Side-chain changes at a nanobody interface with the toxin RelE

The site on the addiction module toxin RelE from Tannerella sp. oral taxon 808 poses a mixed chemical problem. Leucine, isoleucine and phenylalanine side chains lie among charged groups on a largely helical surface, so a binder has to cover nonpolar area without stranding charges away from water. The binder here is a 125-residue nanobody.

Target sequence: MKKLRFSTKARKDLKRYRNQPERMRRLFAVIDVLLKDERLPEAFKMHGLSGRYTGCLECHVENDFLLIWRDEEENCLYVLRVGTHSELFGS

Starting nanobody: QVQLQESGGGLVQAGGSLRLSCAASGRTDSIHIMGWFRQAPGKEREFVATILLQVGITYYTDSVKGRFTISRDNAKNTVYLQMNSLKPDDTAVYYCAARGLGAGSYSLPGEYAYWGQGTQVTVSS

Residues are numbered sequentially along each chain, not by an antibody scheme. In each round a script changes the parent sequence, meaning the best design so far. All structures, and all gains and losses in binding, are computational estimates rather than measurements.

Round 1 makes L101->K and G104->L in CDR3. Binder L101 rests against target F28, I31 and D32, while G104 only grazes target R25. With these changes, the predicted affinity for the target falls sharply, and the parent sequence stays. The variant cannot be placed reliably, so its contacts are unknown. A charged lysine plausibly suits the nonpolar F28 and I31 poorly, though the added bulk at 104 may also matter.

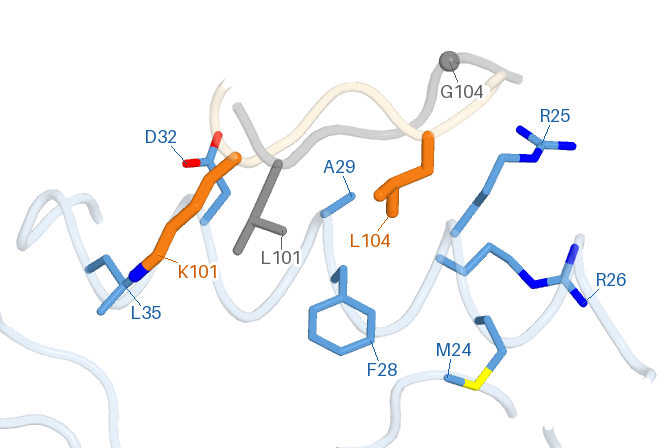
L101->K and G104->L laid onto the parent pose near target R25, F28 and D32, with old side chains gray, new ones orange and target residues blue. Each close-up shows one of several predicted models, with close polar atoms joined by dashes; the discussion ignores those that don't recur across predictions.

Round 2 combines L52->G in CDR2 with L101->I. Both leucines lie against target F28. This pair greatly weakens modelled binding and is dropped. No dependable pose emerges. Glycine removes one side chain from F28 and isoleucine reshapes the other, and either could loosen the fit around the ring.

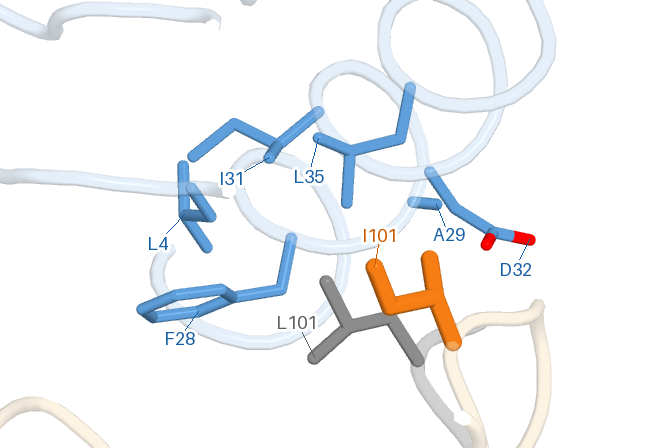
L101->I laid onto the parent pose beside target F28, I31 and D32.

Round 3 tries I57->V and L101->E. In CDR2, I57 touches target L14 and R18, while L101 meets target F28, I31 and D32. The variant's computed affinity appears far lower than that of the parent sequence, which is retained. Its placement is uncertain. Glutamate would bring negative charge near D32, and the shorter valine may cover less of L14.

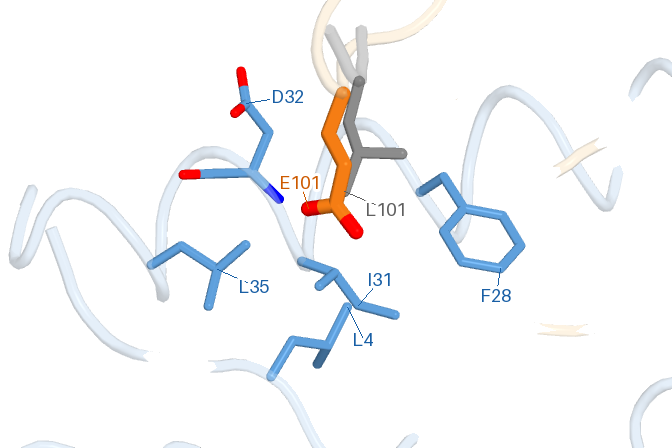
L101->E superimposed on the parent pose near target F28, I31 and D32.

Round 4 introduces L52->I and G102->A. Binder L52 contacts target F28, and G102 in CDR3 brushes target R25, F28, A29 and D32. The variant is predicted to be a better binder and becomes the parent sequence. I52 keeps the F28 contact, and A102 lightly touches D32.

Elsewhere, binder V55 gains contact with target R11, binder I57 reaches target K15, and the backbone of binder T58 hydrogen bonds to target R18. Binder Q54 loses its hydrogen bonds to target L4 and R11, and binder Y59 leaves target P21. The gain may reflect a resettling of CDR2, which cannot be assigned to either change alone.

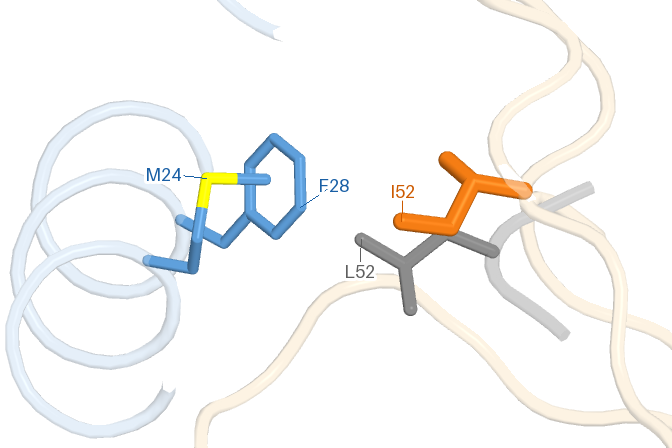
L52->I beside target M24 and F28.

Round 5 replaces two tyrosines through Y59->T and Y106->F. In CDR2, Y59 hydrogen bonds to the backbone of target R18, and in CDR3, Y106 skims target F28. Here the changes lower predicted binding substantially and are discarded. The model settles on no clear pose. Threonine has a hydroxyl but is probably too short to put it where tyrosine does.

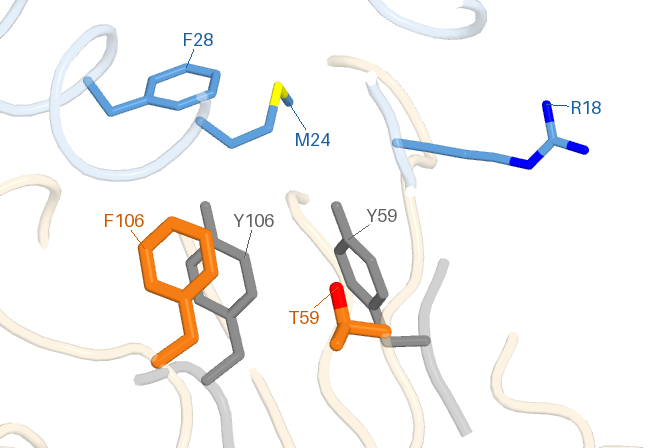
Y59->T and Y106->F with target R18, M24 and F28.

Round 6 makes V55->G and Y59->V in CDR2. V55 sits against target F6, R11 and L14, and Y59 bonds to the target backbone at R18. With these changes, computed affinity drops steeply, leaving the parent sequence in place. No reliable contacts can be read, but glycine presumably leaves nonpolar surface uncovered, and valine has no hydroxyl for the hydrogen bond.

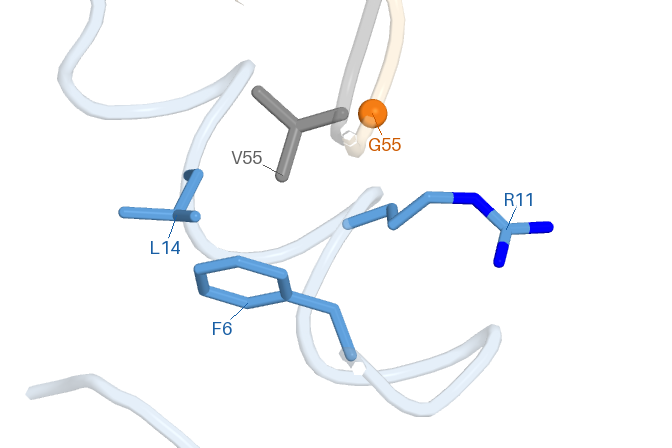
V55->G laid onto the parent pose among target F6, R11 and L14.

Round 7 pairs H32->R in CDR1 with A103->V in CDR3. H32 lies against target L4 and L35, and A103 has marginal contact with target R25. The pair markedly weakens predicted binding and is not kept. The binding geometry is unresolved. A long, charged arginine may be a poor neighbor for two leucines, or valine may hinder the CDR3 loop.

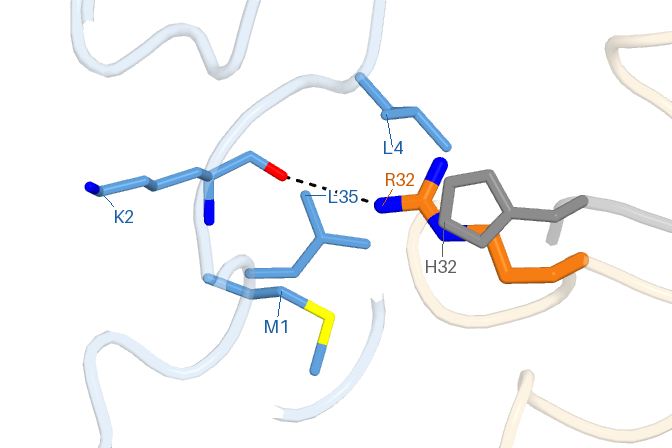
H32->R near target M1, K2, L4 and L35.

Round 8 tests V55->L and T58->D in CDR2. V55 touches target F6, R11 and L14, and T58 bonds through its backbone to target R18. The variant's modelled affinity is higher than that of the parent sequence, and both changes are carried forward.

L55 keeps the valine's contacts and also reaches target F28. D58 keeps the backbone bond and adds a salt bridge to R18. Binder Y59 now leans on R18 as well, and binder A102 settles against target D32. Fuller nonpolar coverage and charge pairing are both plausible causes, and this round does not separate them.

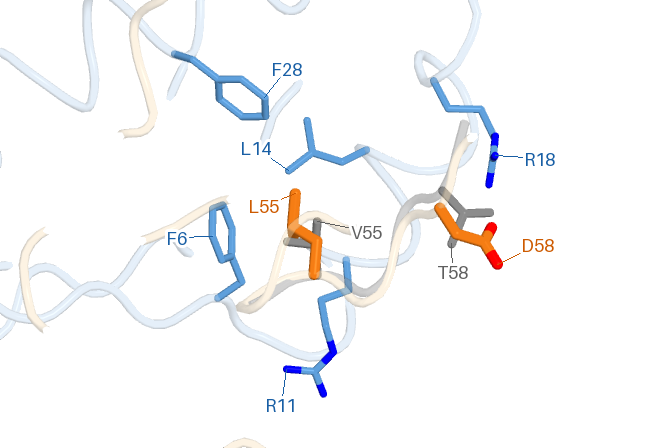
V55->L and T58->D with target F6, R11, L14, R18 and F28.

Round 9 applies L55->I and L101->A. Binder L55 spans target F6, R11, L14 and F28, while L101 covers target F28 and I31. The variant is expected to be a much worse binder than the parent sequence and is set aside. It has no trustworthy pose. Alanine is short and isoleucine branches close to the backbone, so both might withdraw from F28.

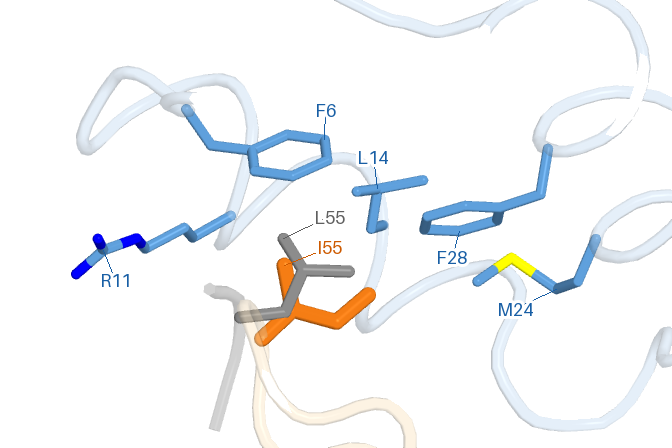
L55->I among target F6, R11, L14, M24 and F28.

Round 10 makes Q54->Y and Y106->L. In CDR2, Q54 rests on target F6, while binder Y106 just reaches target F28. Here the changes cut computed binding heavily, and the parent sequence stands. Without a dependable pose, the cause is unclear. Tyrosine may be too bulky at 54, or Y106 may matter more than its light contact suggests.

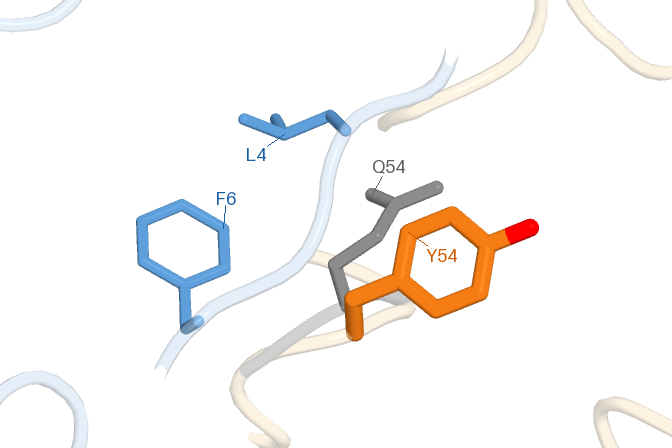
Q54->Y beside target L4 and F6.

Round 11 combines I52->K with D58->L. Binder I52 touches target F28, and D58 holds target R18 by a salt bridge and a backbone hydrogen bond. With these changes, predicted affinity falls a long way, and neither is kept. No firm placement results. Leucine cannot form the salt bridge and lysine puts charge at a nonpolar contact, so both probably mismatch their partners.

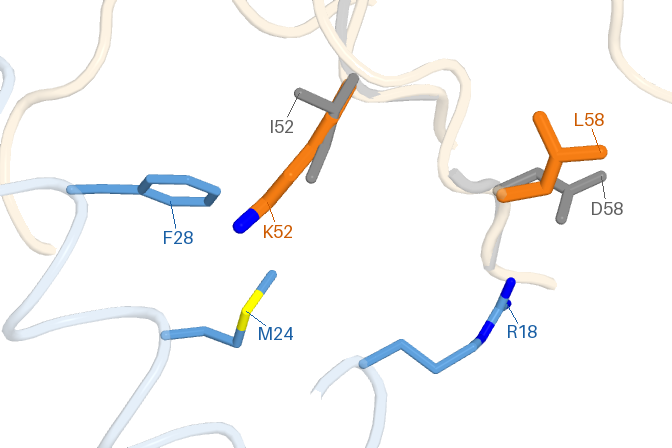
I52->K and D58->L overlaid on the parent pose near target R18, M24 and F28.

Round 12 introduces Y59->R and S105->E. Binder Y59 lies along target R18 and bonds to its backbone, while S105 in CDR3 grazes target R25. The pair strongly weakens modelled binding and is dropped. The new contacts cannot be established, but arginine at 59 would lack the tyrosine hydroxyl and could repel R18.

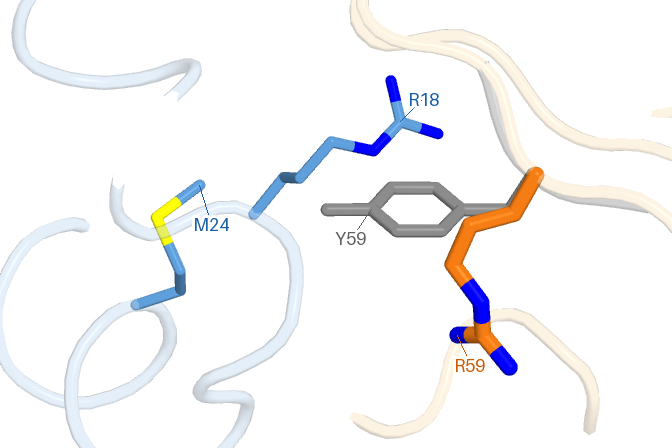
Y59->R laid onto the parent pose beside target R18 and M24.

Round 13 makes A103->G and A113->P in CDR3. A103 brushes target R25, and A113 has no consistent target contact. Compared with the parent sequence, the variant appears to have higher predicted affinity, and it takes over as parent. G103 still only brushes R25, and P113 gains no lasting contact, so the contacts do not explain the result. An effect on loop shape is possible, since glycine frees the backbone and proline restricts it.

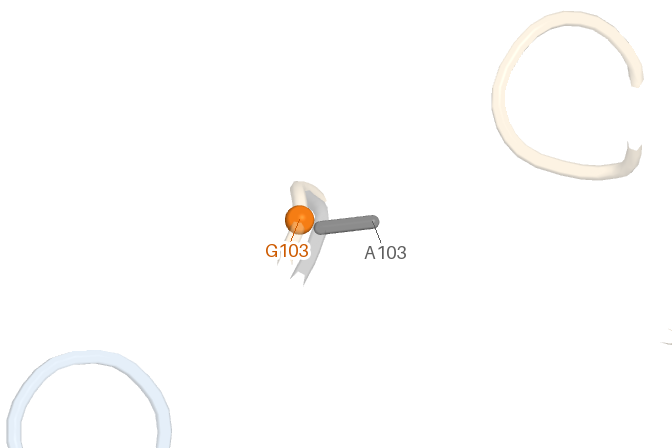
A103->G, with no target residue near enough to be drawn.

Round 14 tries I57->L and L101->F. Binder I57 lies across target L14, K15 and R18, and L101 meets target F28 and I31. The variant is computed to be a far worse binder than the parent sequence and is not adopted. L57 retains only R18. F101 keeps F28 and reaches target L4, D32 and L35, but loses I31.

Binder H32, L55 and A102 lose their packing against target L4, R11 and D32, respectively. The backbone of binder Q54 gains a hydrogen bond to target R11, but binder R72 also brings a like charge near that arginine. The larger ring may displace its neighbors, although the contacts lost at 57 could matter as much.

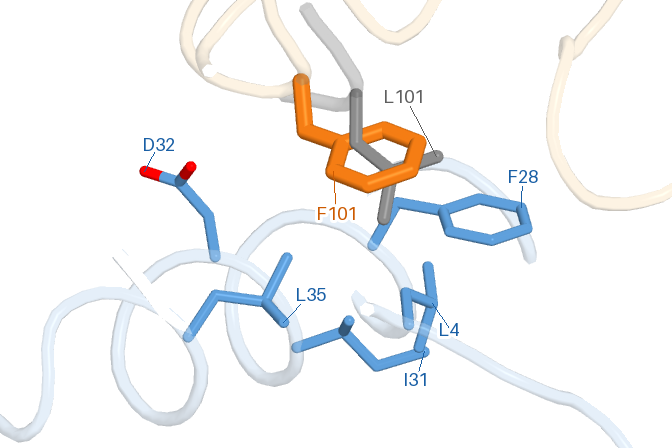
L101->F among target L4, F28, I31, D32 and L35.

Round 15 pairs S30->M with Y59->L. In CDR1, S30 touches target M1, while binder Y59 both contacts and hydrogen bonds to target R18. Here the changes lower expected binding severely, and the parent sequence is retained. No convincing pose is found. Leucine, like the earlier replacements at 59, probably cannot reproduce the tyrosine's bond to the target backbone.

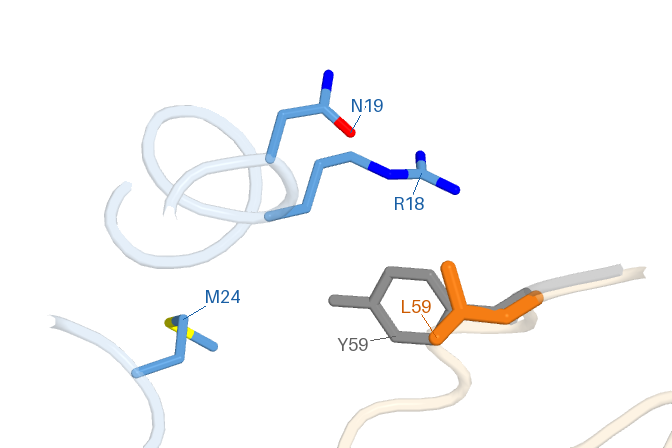
Y59->L near target R18, N19 and M24.

Round 16 makes D29->W in CDR1 and G103->Y in CDR3. The old residues lightly touch target M1 and R25, respectively. With these changes, modelled affinity falls sharply, and both are discarded. W29 makes no persistent target contact, and Y103 still only skims R25. These contacts leave the loss unexplained, though a preference for a small residue at 103 would agree with rounds 7 and 13.

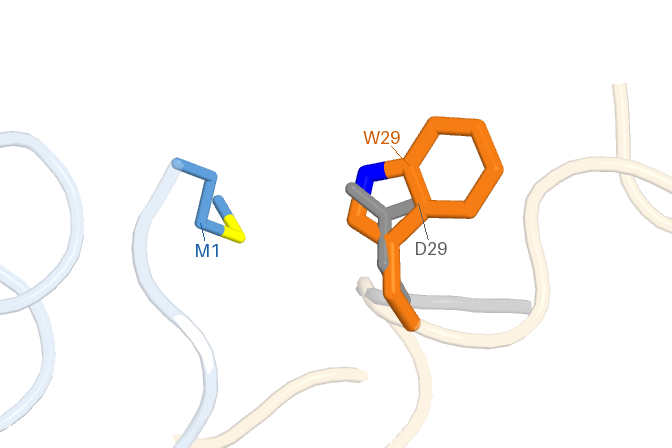
D29->W with target M1.

The best design overall comes from round 13 and carries L52->I, V55->L, T58->D, G102->A, A103->G and A113->P. It is predicted to bind far better than the starting nanobody, and its interface is modelled with confidence.

Final nanobody: QVQLQESGGGLVQAGGSLRLSCAASGRTDSIHIMGWFRQAPGKEREFVATIILQLGIDYYTDSVKGRFTISRDNAKNTVYLQMNSLKPDDTAVYYCAARGLAGGSYSLPGEYPYWGQGTQVTVSS

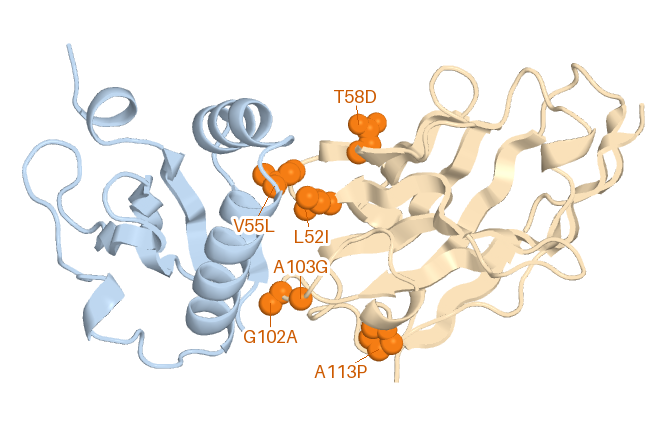
The final complex, with the target pale blue, the binder pale orange and side chains that differ from the start as orange spheres.

Because every round makes two changes, preferences at single positions remain inferences. The predictions favor medium-sized aliphatic side chains around target F28, supplied by binder I52, L55 and L101. L55 also covers target F6, R11 and L14, L101 reaches target I31, and binder I57 extends the coverage over target L14, K15 and R18. At target R18 they favor polar partners, with aspartate at binder 58 for the salt bridge and tyrosine at 59 for the bond to the target backbone. Binder S30, H32 and Q54 line the target's N-terminal segment, and in CDR3 the favored design has alanine at 102 against target D32, glycine at 103 and proline at 113.

The predictions disfavor charged or much smaller residues around target F28, replacement of binder Y59, and added bulk at binder 103. Even conservative swaps at binder 57 and 101 appear only in variants with much weaker predicted binding, which suggests that this target needs a matching side-chain shape as well as nonpolar character.